Scientist: The target is a putative lipocalin from Rhipicephalus ticks, possibly just one domain of it, and the binder is a 69-residue minibinder.

Target: MQEKQIFATLLFAACVARLECKWPLLGRDWDIREFLKTEEPIWTYATSEATQIICKRDTKLLITFQYIVFFRSYYHQKRKLIFRLQGEFDLHRKARMIIKSRDRVFNQTEEVIYMSKNLTCAVMRVTPHFGSYMKKYDLRIRNSTIREPIEAKCLDTFKSRTGKKMYVLYKNKCQYLP

Starting binder: SEKERERKELVKEADAAERQYFREMRELKAAGASKEELEALKRKYKQIFDEFLDELDERFVPPPLRRRQ

This is the structural model for those sequences.
């Protein structure tokens, strides 16, 4: 017992000494552009908010250091909806982008809070700039791994943020819908 | 497809313009350029990137989506 207390005290003291580096900003190094810089479709596999939408997919057209232009499409009540969106990047807050429609009526922030090492899975915090401003979380997966088991930390991060609320939008049929 | 190859060529041109922007920005900063000179460079390249956006919309975005959304 006392050896564990002494050991824990020494570990705590070492941790406090390292706090001179301004307590860890784990995950603060995320750069959303690394996840988005792909030719693969990116699926919203699941979200934290109940929805009738399925097969939600982002397809990049152009990315620069300042912005991304992409199509976002999904099916709602058997109708396909397609939007041309522009995400604007911030050099001081690299984990997030502000997405706007061309006419700038639609506006929301999307922020990476976790990204897998191979860049195929990310947890996104989505904050609408209209209505209640209620945050939701998306589990986003690049097409190359969408049919594989979800990377464990990516899934765990999503579930920890959502209280295990999980509404799946991706179905196998999504690969074959127009 | 042919359209996809054409889009990738446009993307390569935008990538090259981006690299040139950062080269010129580094050179101005190293030369001690004023804030006004740095802003002028940003405006020059904003116009270049806006032209890439216009071309992208004309060639690769269907008409119902170009200026709405």
């Amino acid at each position: 017992m006392q050896e564990k207390q002494i050991f824990a005290t020494l570990l705590f003291a070492a941790c406090v000494a390292r706090l001179e580096c301004k307590w860890p900003l784990l995950g603060r190094d995320w750069d959303i552009r690394e996840f988005l810089k792909t030719e693969e479709p990116i699926w919203t596999y699941a979200t934290s908010e109940a929805t009738q939408i399925i097969c939600k997919r982002d397809t990049k057209l152009l990315i620069t250091f300042q912005y991304i232009v992409f199509f976002r499409s999904y099916y709602h009540q058997k109708r396909k909806l397609i939007f041309r969106l522009q995400g604007e990047f911030d050099l001081h807050r690299k984990a997030r982008m502000i997405i706007k429609s061309r006419d700038r009526v639609f506006n929301q922030t999307e922020e990476v809070i976790y990204m897998s090492k191979n860049l195929t899975c990310a947890v996104m915090r989505v904050t609408p700039h209209f209505g209640s401003y209620m945050k939701k979380y998306d589990l986003r997966i690049r097409n190359s791994t969408i049919r594989e088991p979800i990377e464990a930390k990516c899934l765990d991060t999503f579930k920890s943020r959502t209280g295990k609320k999980m509404y799946v939008l991706y179905k196998n049929k999504c690969q074959y819908l127009p | 497809s042919e359209k996809e190859r054409e889009r990738k060529e446009l993307v390569k041109e935008a990538d090259a313009a981006e690299r040139q922007y950062f080269r010129e920005m580094r050179e101005l900063k190293a030369a001690g350029a004023s804030k006004e000179e740095l802003e002028a460079l940003k405006r020059k390249y904003k116009q270049i990137f806006d032209e890439f956006l216009d071309e992208l919309d004309e060639r690769f975005v269907p008409p119902p989506l170009r200026r709405r959304q």

Where is the site?

Colleague: It centers on the target's strand residues Leu61, Leu62, Tyr67, Val69, Phe71, Ile82 and Arg84, and the loop carrying Thr64, Phe65 and Gln66. The binder meets it with two helices and a trailing loop. All structures and binding effects here are computed, not measured.

Scientist: What does Phe22Tyr do in the binder's first helix?

Colleague: It is expected to hurt. Phe22 rests against the target's Phe65, and with tyrosine the binder has no reliable placement. The added hydroxyl may be unwelcome in a nonpolar contact.

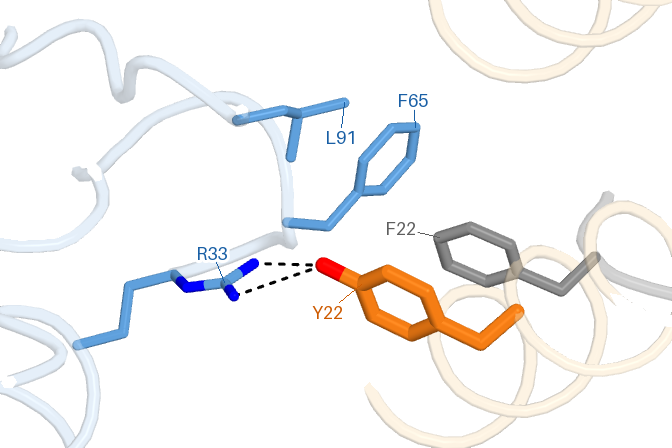
Phe22Tyr near the target's Arg33, Phe65 and Leu91, with the old side chain gray, the new one orange and target residues blue. In every panel, a dashed line is a polar contact in that particular model; some don't hold up in repeat predictions, and the text doesn't count them.

Scientist: And Phe49Gly, in the second helix?

Colleague: Predicted affinity decreases. Phe49 lies against the target's Thr64 and Phe65, and its backbone hydrogen-bonds to Tyr67. With glycine the docking becomes uncertain, probably because the ring is gone and the helix is more flexible.

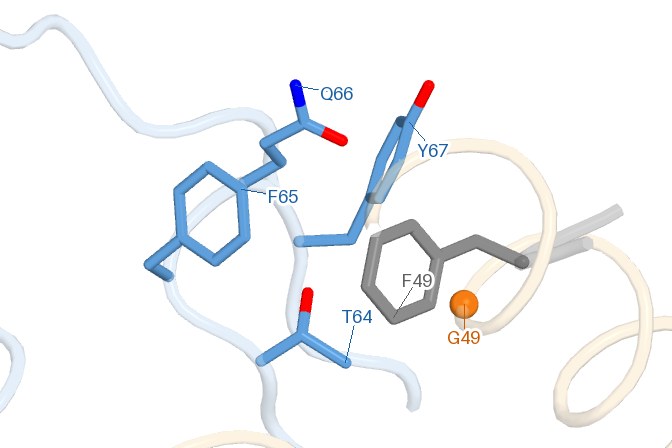
Phe49Gly beside the target's Thr64, Phe65, Gln66 and Tyr67.

Scientist: How does Phe22Met fare?

Colleague: This change is expected to hurt too, and no convincing complex emerges. Methionine is hydrophobic, but its flexible chain may be a poor substitute for a flat ring against the target's Phe65.

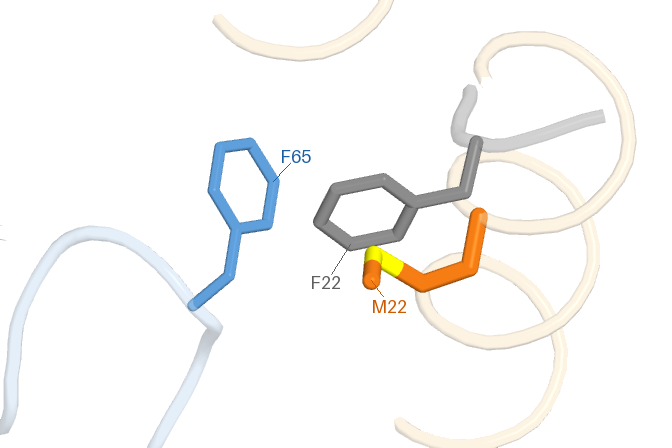
Phe22Met beside the target's Phe65.

Scientist: What about Glu4Pro, near the start of the first helix?

Colleague: Predicted affinity falls. Glu4 sits near the target's Glu39, so removing its charge might ease repulsion, yet the binding mode becomes unclear. Proline may disturb the helix; the contacts alone don't explain it.

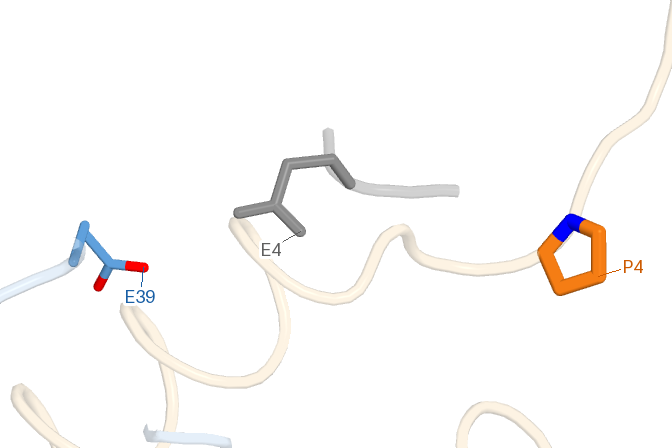
Glu4Pro, laid onto the earlier pose, near the target's Glu39.

Scientist: And Val61Thr, in the binder's loop?

Colleague: It is expected to hurt. Val61 touches the target's Phe71, whereas the variant cannot be placed with confidence. Threonine has a similar shape, but its hydroxyl likely suits an aromatic neighbor less well than valine's methyl.

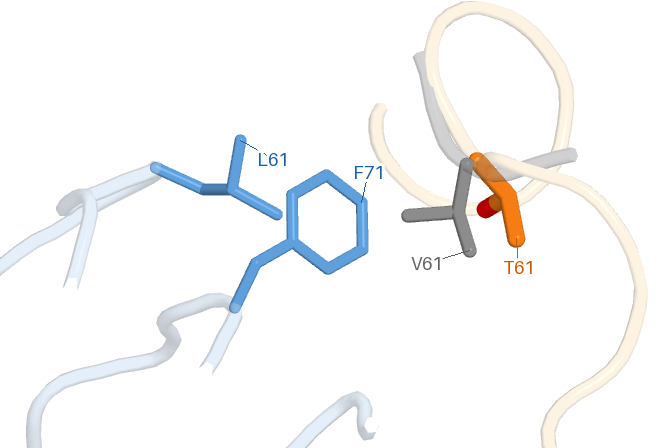
Val61Thr, laid onto the earlier pose, near the target's Leu61 and Phe71.

Scientist: What comes of Asp15Glu, in the first helix?

Colleague: Predicted affinity increases, and this becomes the running best. Asp15 grazes the target's Ile63, and the longer glutamate also brushes Thr64. Meanwhile the binder's Glu18 gains hydrogen bonds to Thr64 and to Gln66, including its backbone. The benefit may be indirect, with the helix settling better against that loop.

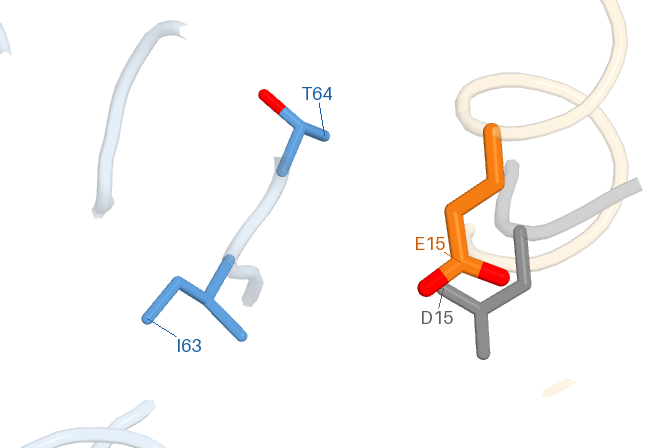
Asp15Glu beside the target's Ile63 and Thr64.

Scientist: With Glu15 in place, what does Phe22Leu do?

Colleague: It is expected to hurt badly. Phe22 now contacts the target's Phe65 and Gln66, and leucine leaves the binding mode unresolved. Taken with tyrosine and methionine, this suggests the spot prefers a flat ring with no polar group.

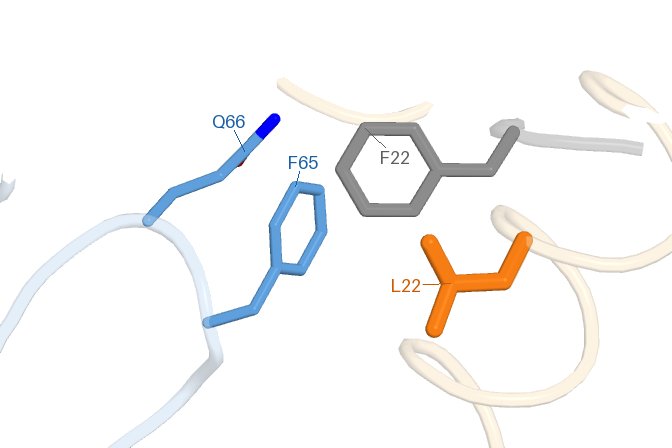
Phe22Leu beside the target's Phe65 and Gln66.

Scientist: How about Leu56Phe, in the second helix?

Colleague: Predicted affinity increases sharply, making this the running best. Leu56 contacts the target's Leu61, Leu62 and Val69, and the ring keeps Leu61 and Leu62, perhaps covering them more fully. The first helix's contacts shift too: Glu15 settles against the target's Thr64 and Phe65, and Arg19 against that same Phe65. The binder's Arg7 loses its salt bridge to Glu39, and its Val11 leaves Leu62.

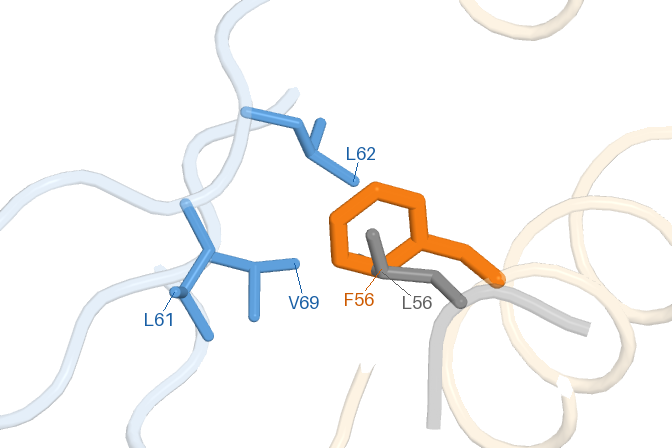
Leu56Phe beside the target's Leu61, Leu62 and Val69.

Scientist: And Leu53Glu, one helical turn back?

Colleague: A large drop in affinity is predicted. Leu53 leans on the target's Tyr67, and the glutamate variant finds no dependable fit. Burying a charge against that ring is probably costly.

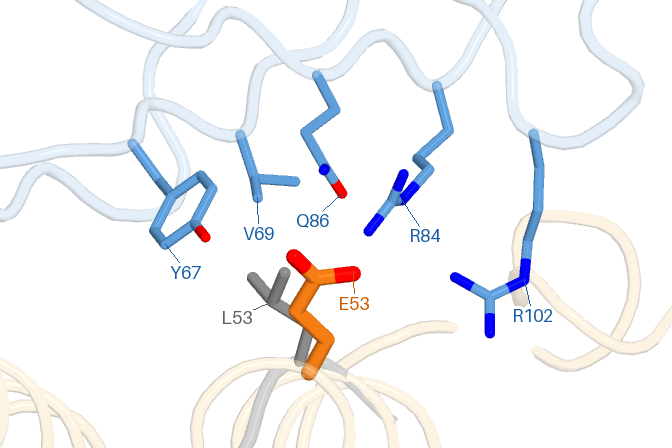
Leu53Glu, laid onto the earlier pose, near the target's Tyr67, Val69 and Arg84.

Scientist: What happens in a round with Arg19Lys + Val61Met?

Colleague: The pair is expected to hurt greatly. Arg19 lies on the target's Phe65 and Val61 on its Phe71, and with both replaced the docking is uncertain. Lysine lacks arginine's flat end, and methionine is longer than valine, but either change could be responsible.

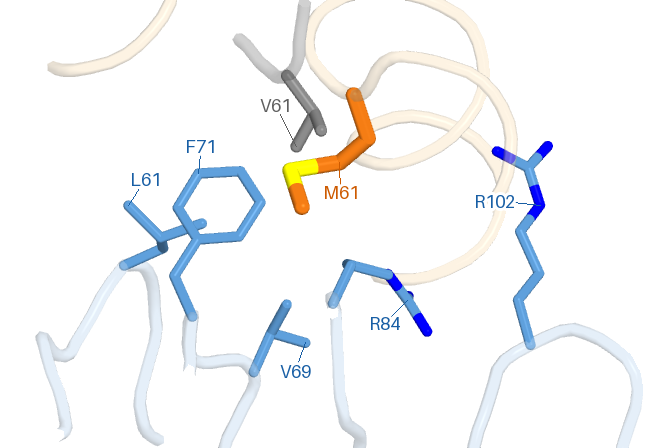
Val61Met near the target's Leu61, Val69 and Phe71.

Scientist: And Leu10Phe + Leu65Phe?

Colleague: Together they are expected to help, and both enter the running best. In the first helix, Leu10 has no lasting contact, while Phe10 reaches the target's Leu62, as does Val11 again. In the binder's loop, Phe65 keeps leucine's contacts with the target's Phe71 and Ile82. The binder's Phe52 loses Leu62 and Thr64, and its Asp57 loses a salt bridge to Arg102. Broader hydrophobic coverage may outweigh these losses, though neither change can be credited alone.

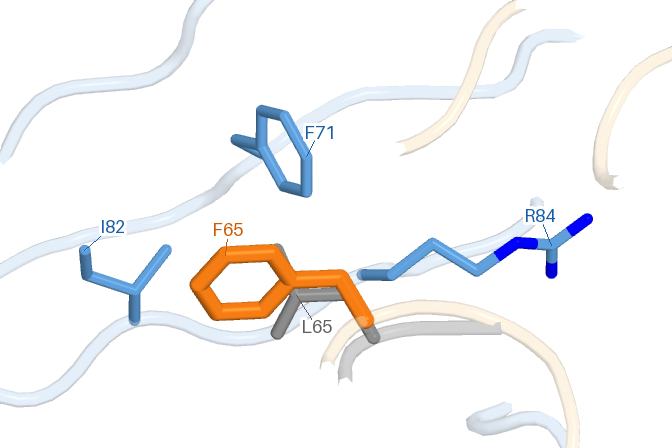
Leu65Phe beside the target's Phe71, Ile82 and Arg84.

Scientist: What does Arg68Gln do, near the binder's end?

Colleague: Predicted affinity stays about level, so the running best stands. Arg68 only skims the target's Arg102 and Asp103, and glutamine holds no contact. The binder's Asp57 regains its bridge to Arg102 and its Glu4 moves away from Glu39, with no apparent net benefit.

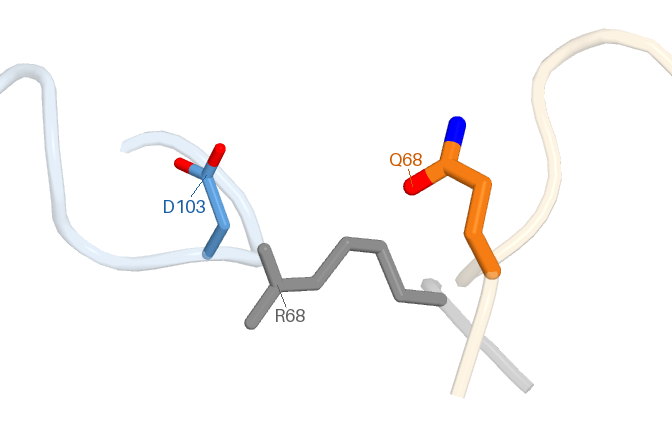
Arg68Gln near the target's Asp103.

Scientist: And Lys46Arg + Arg68Gln?

Colleague: Little difference is expected, and the pair is not kept. In the second helix, Lys46 grazes the target's Tyr67, while Arg46 forms a salt bridge with Glu88. Gln68 again has no stable partner. A bridge at the rim may add little because water competes for the charges.

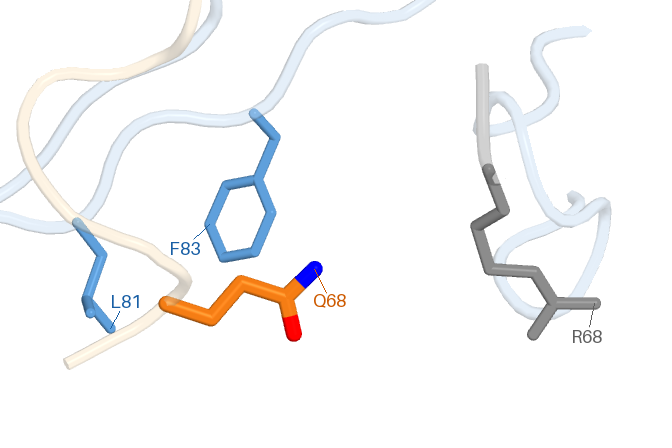
Arg68Gln, with the old binder laid onto the new pose, near the target's Leu81 and Phe83.

Scientist: What about Lys46Arg alone?

Colleague: Again predicted affinity hardly moves, and the running best remains. The light touch on the target's Tyr67 goes, and this time no bridge to Glu88 persists, suggesting that pairing is fragile.

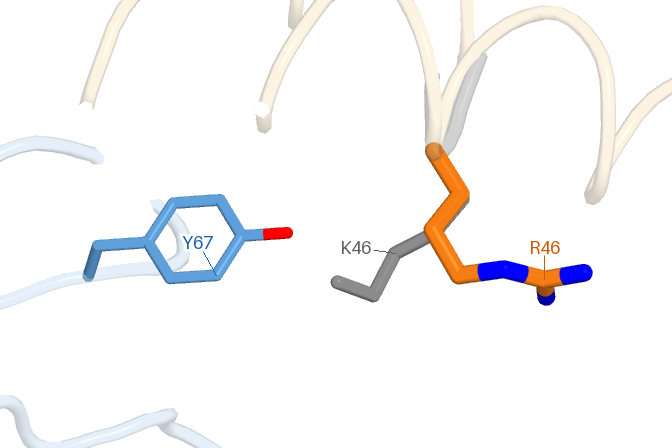
Lys46Arg near the target's Tyr67.

Scientist: How does Asp50Asn + Arg68Gln fare?

Colleague: It is expected to be roughly neutral, so it isn't carried forward. Neither aspartate nor asparagine at position 50, in the second helix, holds on to the target. Gln68 here rests against the target's Arg102, but that contact seems to matter little.

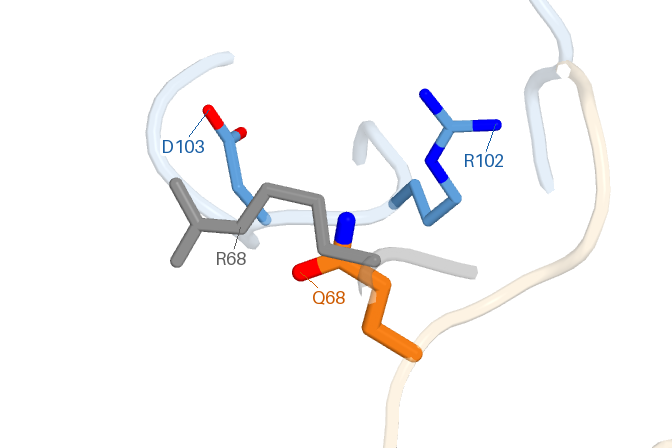
Arg68Gln near the target's Arg102 and Asp103.

Scientist: And Phe56Tyr + Asp57Gln?

Colleague: Predicted affinity decreases steeply, and the binder's placement becomes unreliable. In the running best, Phe56 covers the target's Leu61, Leu62 and Val69, while Asp57 forms a salt bridge with Arg84. Tyrosine brings a hydroxyl to a greasy patch and glutamine removes the charge; either or both could explain the drop.

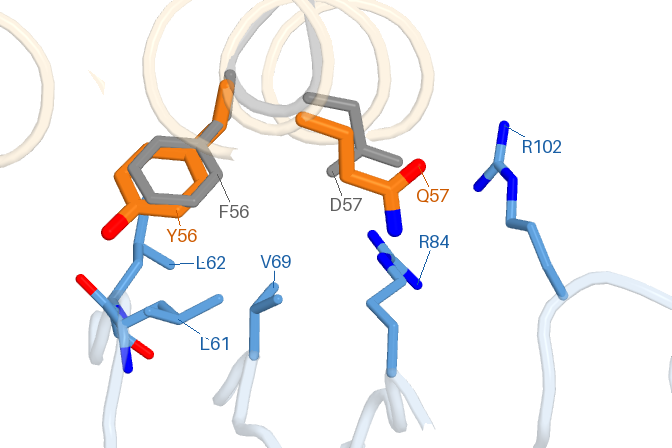
Phe56Tyr + Asp57Gln, laid onto the earlier pose, near the target's Leu61, Leu62, Val69, Arg84 and Arg102.

Scientist: Which design comes out best overall?

Colleague: The one carrying Leu10Phe + Asp15Glu + Leu56Phe + Leu65Phe. Its interface is confidently modelled, and its predicted affinity is far above the starting binder's.

Final binder: SEKERERKEFVKEAEAAERQYFREMRELKAAGASKEELEALKRKYKQIFDEFLDEFDERFVPPPFRRRQ

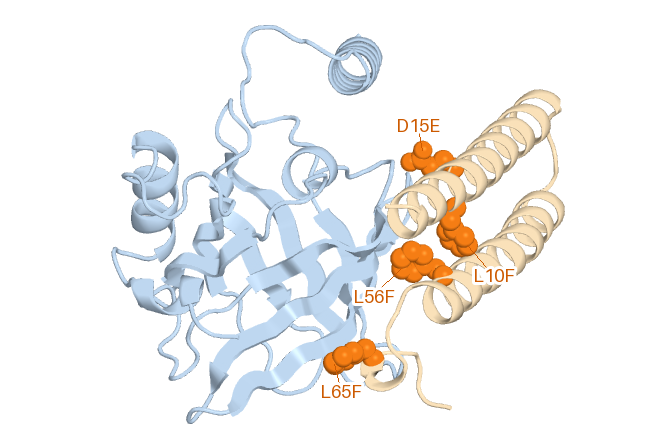
The whole final complex, with the target pale blue, the binder pale orange and side chains that differ from the start as orange spheres.

Scientist: So what does this target want from a binder?

Colleague: The predictions favor broad hydrophobic coverage, much of it by phenylalanine. The binder's Phe56 covers the target's Leu61, Leu62 and Val69. Phe22 and Phe49 sit around the target's Phe65, Gln66 and Tyr67, and Leu53 adds nonpolar contact with Tyr67. As a pair, the binder's Phe10 and Phe65 are favored too, reaching Leu62 and the Phe71 and Ile82 patch respectively.

Among the binder's polar residues, the predictions favor glutamate over aspartate at 15. The best model also has Glu18 hydrogen-bonding to the target's Thr64 to Gln66 loop, Arg19 lying on its Phe65, and Asp57 paired with its Arg84, though none of those three is changed alone.

They argue against tyrosine, methionine or leucine at binder position 22, glycine at 49, glutamate at 53 and proline at 4, and for keeping valine at 61. The changes tried at 46, 50 and 68 make little predicted difference.